The target is a Lar family restriction alleviation protein from Hyphomicrobiales.

Target sequence: MLNRYHAGNCPFCRQGRLFLFRNGTTEDIYAHCEECEWGYLTPQEIEQTSGFLTLLEDFEADYATLEEISRSVWANYTLAKADDKSGNP

Starting binder: PNAAVRRLKELFEEIKEGRRQMVKTKRLIKKYPGDMRLRRRLAELTAEVRSLLGQSFDIARNDPELSPRERDDALTMANIFAMQFQMILGFQ

Predicted starting complex, target first:
């Protein structure tokens, strides 16, 4: 089962959740907005509303595992596990 | 959700995909600069995303079925996508 962890709502668009991914090139764990695709390398970037447009970066990414998160700058950040969708078509 | 909100969500998903394809195509053009098929594809994608943004703004600004909150949310997202569109146009 794929578990997806997110760091709350995107401060930029305020409409998407920030899911944690592993950058396949650098191995960094970063947060990515499911709606506007803005990215945040650290919790501090979320709090400062600083970040980058992930679309302009050229790397492959996968959802971060809990183990990968535990070894990253996100280890002590408050995360939520994504729930099953309800009422969707 | 009402019809205007559903239509905006559809438009936003198409914009998101169009943005992705524009960046992919620009990277391919950089790799294969003489391939005119890629340049034609980019022009098509650019026109399509521009049209989708226009439609999104028309609904977000003018549709009477949007609540004030829904309108504010829609304008916020449309403005973000428009900014990103400009960033992608300038992307080398």
């Amino acid at each position: 089962m794929l578990n997806r962890y997110h760091a709350g709502n995107c401060p930029f668009c305020r409409q998407g959740r920030l899911f944690l991914f592993r950058n396949g090139t650098t191995e960094d764990i970063y947060a990515h907005c499911e709606e506007c695709e803005w990215g945040y390398l650290t919790p501090q970037e979320i709090e400062q509303t600083s970040g980058f447009l992930t679309l302009l970066e050229d790397f492959e990414a996968d959802y971060a595992t809990l183990e990968e998160i535990s070894r990253s700058v996100w280890a002590n950040y408050t995360l939520a596990k994504a729930d099953d969708k309800s009422g969707n078509p | 959700p009402n019809a205007a909100v559903r239509r905006l969500k559809e438009l936003f998903e198409e914009i998101k995909e169009g943005r992705r394809q524009m960046v992919k195509t620009k990277r391919l053009i950089k790799k294969y600069p003489g391939d005119m098929r890629l340049r034609r594809r980019l022009a098509e994608l650019t026109a399509e995303v521009r049209s989708l943004l226009g439609q999104s703004f028309d609904i977000a600004r003018n549709d009477p079925e949007l609540s004030p909150r829904e309108r504010d949310d829609a304008l916020t997202m449309a403005n973000i996508f428009a900014m990103q569109f400009q960033m992608i146009l300038g992307f080398q």

Nothing here was measured in an assay; all structures and effects on binding are computed predictions.

## Mutant 1: Arg27Leu

In helix 1 of the starting binder, Arg27 hydrogen-bonds to the backbone of target Leu55, Leu56 and Glu57 and rests against Asp58. The Arg27Leu mutant shows poorer predicted binding. Leucine makes no lasting contact, probably because its side chain cannot donate hydrogen bonds. The starting binder remains the current lead.

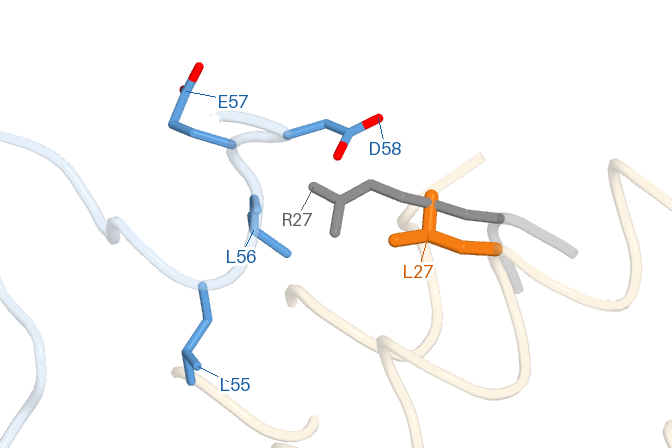
Arg27Leu (old side chain gray, new one orange) beside target Leu55, Leu56, Glu57 and Asp58 (blue). These views use one predicted model apiece and draw its polar contacts as dashes; only those that persist from model to model count as bonds in the text.

## Mutant 2: Arg27Lys

Arg27Lys puts another cation in place of the arginine that meets target Leu55 through Asp58. Judged against the current lead, its modelled hold is about the same. Lysine bonds only to the target Glu57 backbone, which suggests that a long, positive donor suffices. The swap is not kept.

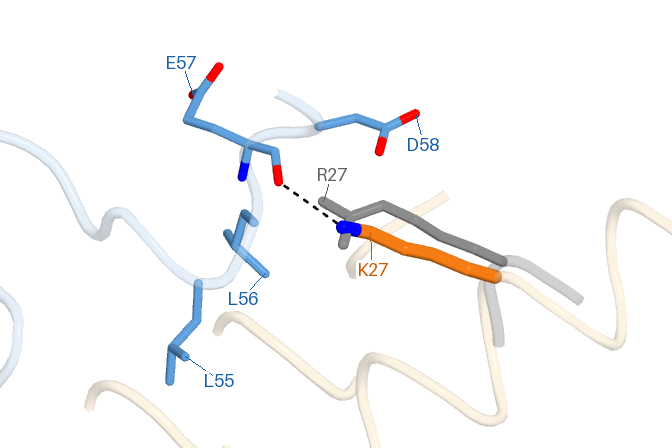
Arg27Lys with target Leu55 through Asp58.

## Mutant 3: Pro1Asn and Arg27Ile

Pro1Asn changes a loop residue with no steady target contact, while Arg27Ile replaces the same backbone-binding arginine. Following these swaps, predicted binding is reduced. Neither new residue engages the target, and binder Asp73 loses its bond to target Gln15. Losing the donor at 27 is the likelier cause, though the swaps are not separated.

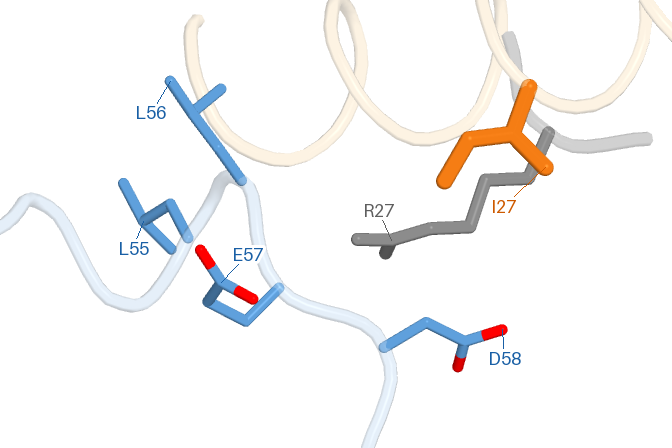
Arg27Ile with target Leu55 through Asp58.

## Mutant 4: Lys24Glu and Gly90Asn

Lys24Glu in helix 1 and Gly90Asn in helix 3 replace residues without steady target contacts. The prediction for this pair is that binding is sharply up, and the mutant becomes the current lead.

Neither new residue engages the target, but helix 3 gains packing: binder Gln84 against target Trp38, Met87 against Leu56 and Ile88 against Leu53. Replacing a flexible glycine may steady that helix, and glutamate may offset nearby positive charges on the binder, but neither swap can be credited alone.

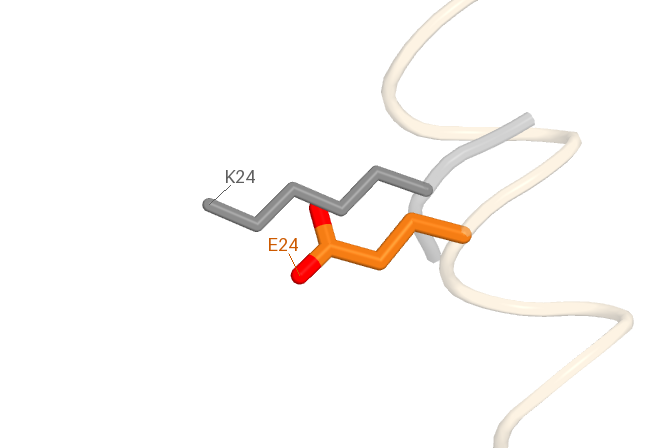
Lys24Glu, with no target residue near enough to draw.

## Mutant 5: Arg27His

Binder Arg27 now bonds to the backbone of target Leu55 and Leu56 and forms a salt bridge with Asp58. The Arg27His mutant shows poorer computed binding. Histidine keeps none of these contacts, plausibly because it is shorter and mostly uncharged.

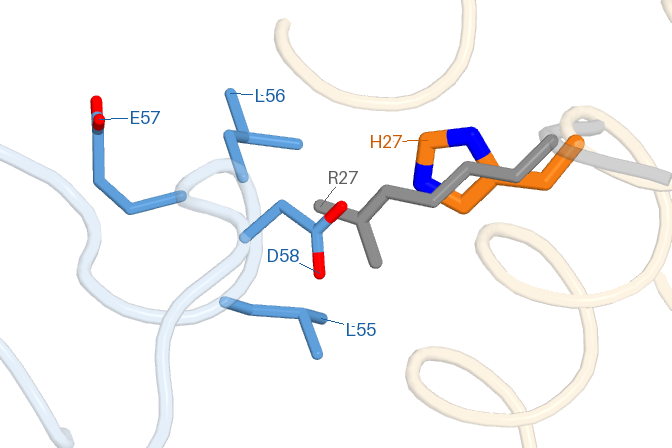
Arg27His with target Leu55 through Asp58.

## Mutant 6: Asp73Ser and Thr76Phe

In helix 3, Asp73 touches target Gln15 and bonds to it through its own backbone, while Thr76 lies against target Cys13. Relative to the current lead, the predicted hold with Asp73Ser and Thr76Phe is far looser.

Ser73 bonds to Gln15, and Phe76 covers target Phe12, Cys13 and Arg14. However, binder Asp72 loses its salt bridge to Arg14, and binder Lys16 and Arg20 also lose contacts. The bulky ring may shift the binder, although serine could share the blame.

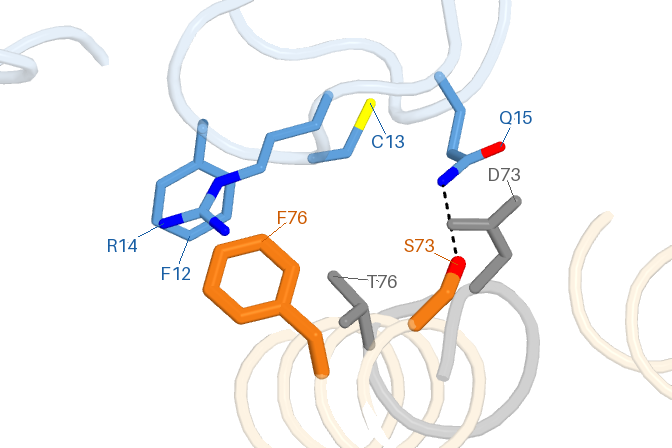
Thr76Phe and Asp73Ser with target Phe12 through Gln15.

## Mutant 7: Gln84Ile

Gln84, in helix 3, bonds to the backbone of target Cys36 and nestles against Trp38 and Leu53. Following Gln84Ile, modelled binding is greatly reduced. Isoleucine touches Cys36 and Leu53 without the hydrogen bond, and binder Lys16, Asp72 and Asp73 lose polar contacts. This largely nonpolar site seems to need a partner for its backbone.

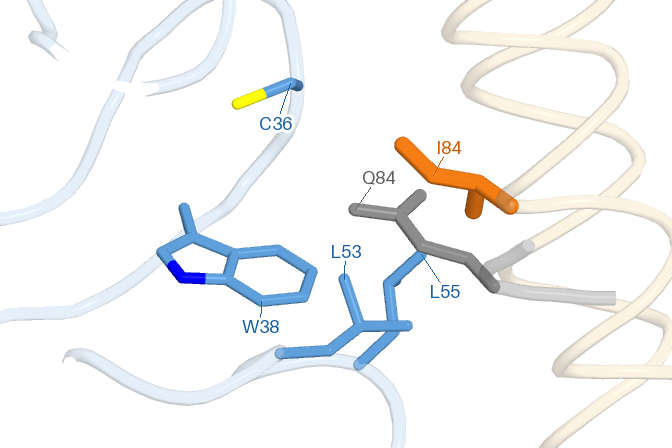
Gln84Ile with target Cys36, Trp38, Leu53 and Leu55.

## Mutant 8: Met77Arg and Phe81Ile

On helix 3, Met77 lies against target Cys13, Gln15 and Cys36, and Phe81 grazes target Glu35 and Cys36. For Met77Arg with Phe81Ile, the prediction is that binding is sharply down.

Arg77 bonds to Gln15 and Glu35, but Ile81 makes no steady contact, and binder Arg19 lets go of target Glu37 and Leu55. The new polar contacts apparently cannot make up for these losses, which either swap could cause.

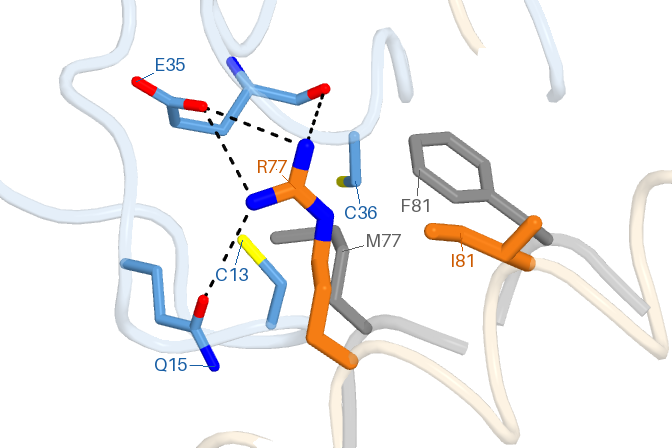
Met77Arg and Phe81Ile with target Cys13, Gln15, Glu35 and Cys36.

## Mutant 9: Gln84Arg

Gln84Arg replaces the glutamine that meets target Cys36, Trp38 and Leu53. The mutant shows far poorer predicted binding. The binder cannot be placed reliably, so its contacts are unknown. Arginine may be too long and too charged for this site.

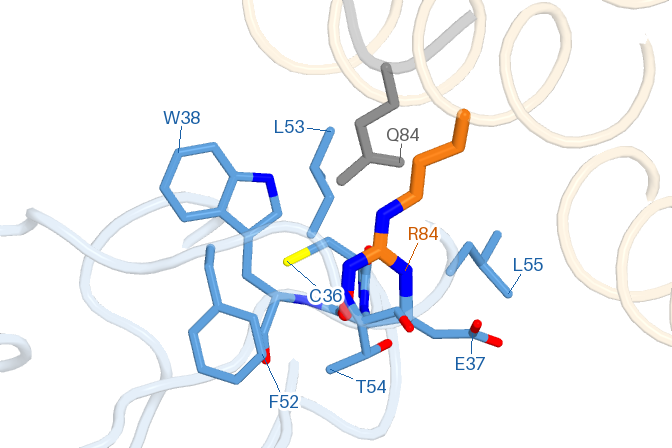
Gln84Arg with target Cys36 through Trp38 and Phe52 through Leu55.

## Mutant 10: Asp73Asn

Asp73Asn neutralizes the binder residue whose backbone bonds to target Gln15. Judged against the current lead, the modelled hold is firmer, and the swap is carried forward. Asn73 keeps the same contacts, binder Lys16 gains a bond to the target Glu34 backbone, and binder Thr76 leaves target Cys13. Shedding a negative charge while keeping the shape probably suits this acidic target.

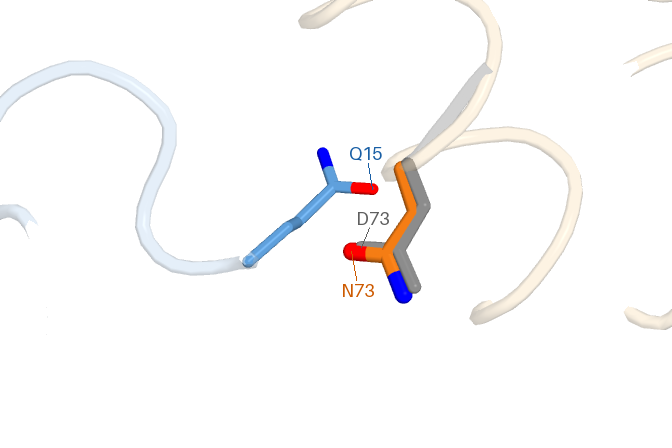
Asp73Asn with target Gln15.

## Mutant 11: Lys16Arg

Lys16, in helix 1, bonds to the backbone of target Glu34 and Glu35 and leans on Glu37. Following Lys16Arg, predicted binding is much reduced. Arginine keeps the Glu35 bond and adds a salt bridge there, but loses Glu34 and Glu37. Lysine's compact ammonium group may fit this loop better than a broad guanidinium.

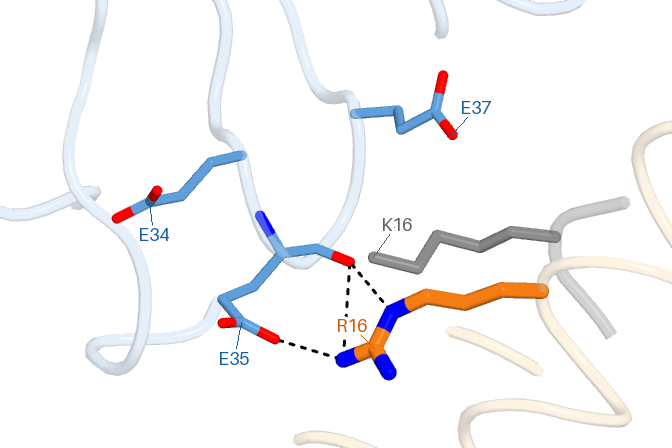
Lys16Arg with target Glu34, Glu35 and Glu37.

## Mutant 12: Phe81Ser

Phe81Ser removes a binder ring that only brushes target Glu35 and Cys36. The computed verdict is that binding is steeply down. Serine has no steady contact, binder Lys16 loses its Glu35 bond, and binder Arg19 again releases target Glu37 and Leu55. The ring's own contacts do not explain so large an effect; it may brace helix 1.

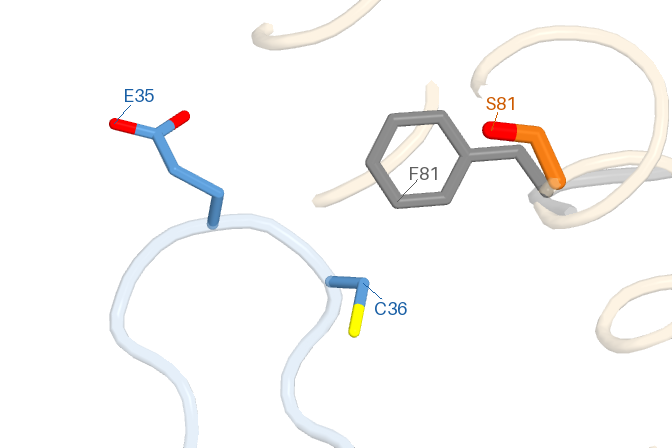
Phe81Ser with target Glu35 and Cys36.

## Mutant 13: Phe12Arg

The binder's Phe12, in helix 1, has no lasting target contact. The Phe12Arg mutant shows better predicted binding and becomes the current lead. Arginine only skims target Gln15 and Glu35, while binder Lys16 settles against Glu35 and binder Phe81 against target Cys36. Positive charge near the acidic loop is a plausible reason.

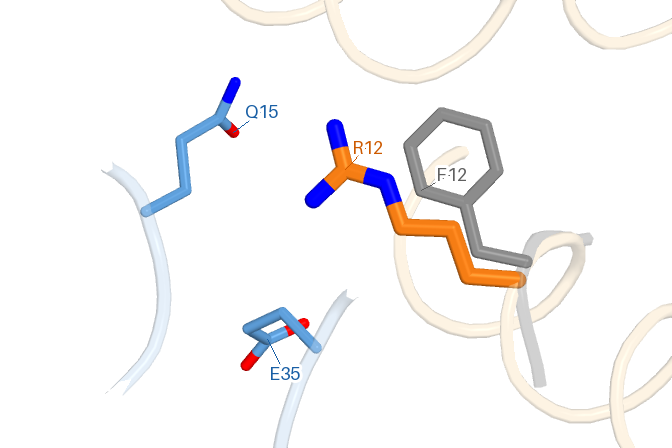
Binder Phe12Arg with target Gln15 and Glu35.

## Mutant 14: Lys16Ala

Lys16Ala shortens the side chain that spans target Glu34, Glu35 and Glu37. Against the current lead, its expected hold is far looser. Alanine just grazes Glu37, and the missing backbone bonds and charge likely account for the drop.

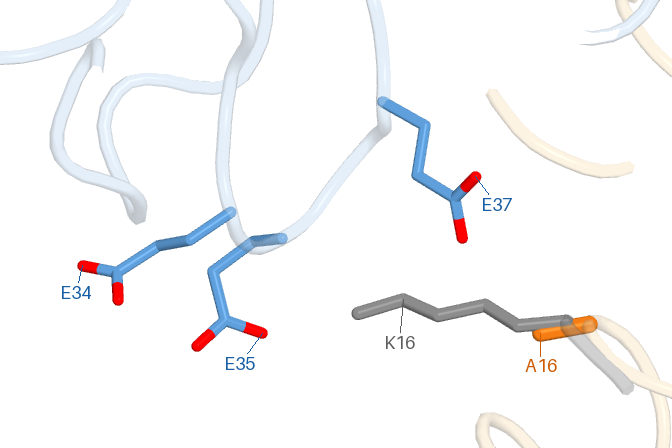
Lys16Ala with target Glu34, Glu35 and Glu37.

## Mutant 15: Arg39Tyr

Arg39, in helix 2, does not engage the target. Following Arg39Tyr, predicted binding is essentially unaltered, and the swap is not kept. Tyrosine also stays clear of the target, which probably explains the tolerance, although binder Arg27 loses its bond to target Glu57.

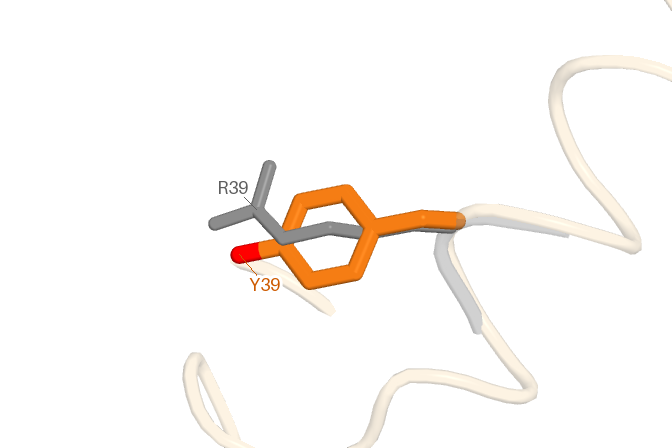
Arg39Tyr, with no target residue near enough to draw.

## Mutant 16: Arg20Val and Asn73Glu

Arg20, in helix 1, rests on target Leu55, and binder Asn73 meets target Gln15. For Arg20Val with Asn73Glu, modelled binding is sharply down. Valine scarcely reaches Leu55, Glu73 keeps only its backbone bond, and binder Lys16 loses hold of target Glu35 and Glu37. Both swaps make the binder more negative, which may disfavor this acidic surface.

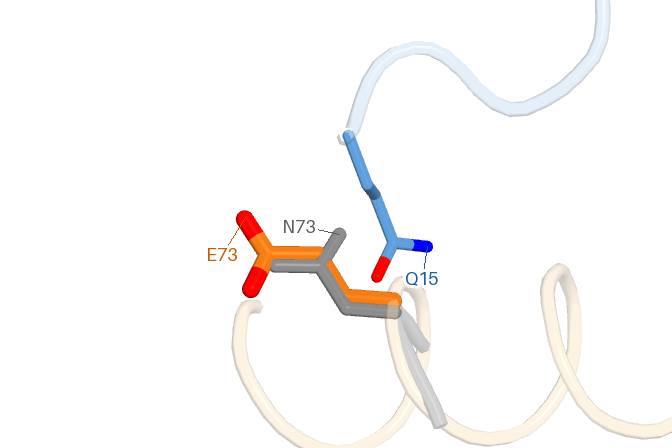
Asn73Glu with target Gln15.

## Mutant 17: Lys16His

Lys16His puts a ring in place of the lysine that contacts target Glu34, Glu35 and Glu37. The mutant shows far poorer computed binding. Histidine retains the Glu35 backbone bond and touches Glu37 but, like arginine and alanine, misses Glu34. Lysine's reach and charged tip appear to matter together.

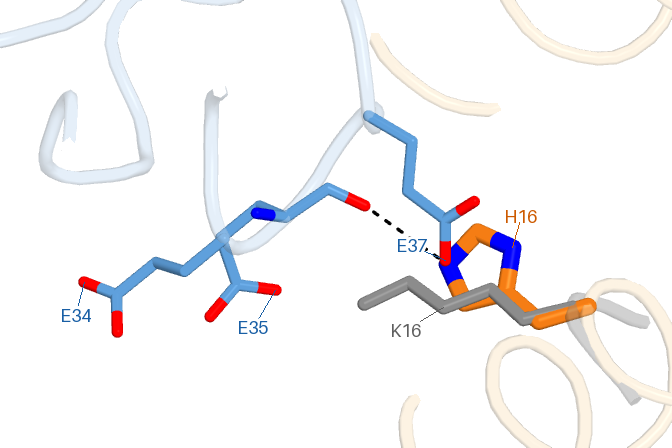
Lys16His with target Glu34, Glu35 and Glu37.

## Mutant 18: Arg12His and Ile80Tyr

Binder Arg12 skims target Gln15 and Glu35, while Ile80 in helix 3 sits against target Phe12 and Cys13. Compared with the current lead, the predicted hold with Arg12His and Ile80Tyr is far looser. No trustworthy bound arrangement emerges to explain it. Tyrosine may crowd the patch, and histidine gives up a positive charge.

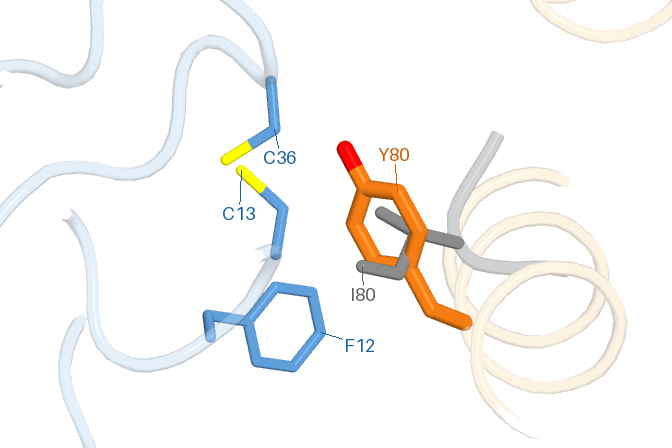
Ile80Tyr with target Phe12, Cys13 and Cys36.

## What the predictions favor

Mutant 13 ranks best overall, with far better predicted binding than the start and a confidently modelled interface. It carries Phe12Arg, Lys24Glu, Asp73Asn and Gly90Asn.

Final binder: PNAAVRRLKELREEIKEGRRQMVETKRLIKKYPGDMRLRRRLAELTAEVRSLLGQSFDIARNDPELSPRERDNALTMANIFAMQFQMILNFQ

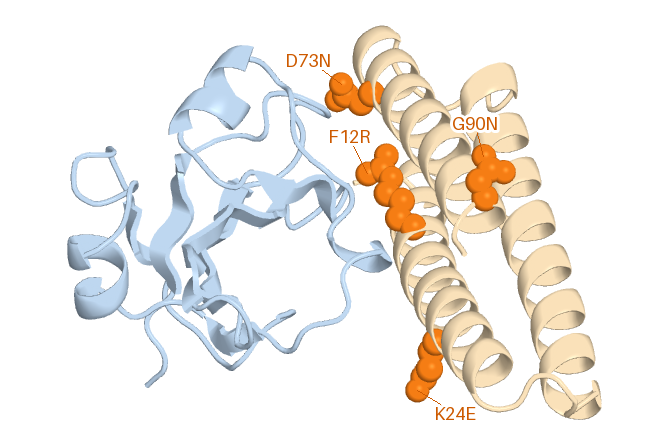
The final complex, with the target pale blue, the binder pale orange and side chains that differ from the start as orange spheres.

On binder helix 1, the predictions favor long, positive side chains facing the target's acidic residues and exposed backbone. Position 16 calls for lysine, position 27 accepts arginine or lysine, and Arg19 pairs with target Glu37. Binder Arg20 and Val23 cover target Leu55, and arginine helps at peripheral position 12.

On helix 3, they favor a mostly hydrophobic face. Met77, Ile80 and Phe81 meet the target's Phe12, Cys13 and Cys36 patch, while Met83, Met87, Ile88 and Phe91 cover its Trp38 and nearby leucines. Within that face, Gln84 supplies a hydrogen bond to the target backbone. Neutral Asn73 is preferred at the binder's edge, as is the Glu24 and Asn90 pair outside the direct contacts.

The predictions argue against shorter or nonpolar residues at binder position 27 and against replacing Lys16, Phe81 or Gln84. Paired swaps also caution, less directly, against bulky rings at 76 or 80, arginine at 77, and trading away Arg20 while making position 73 acidic.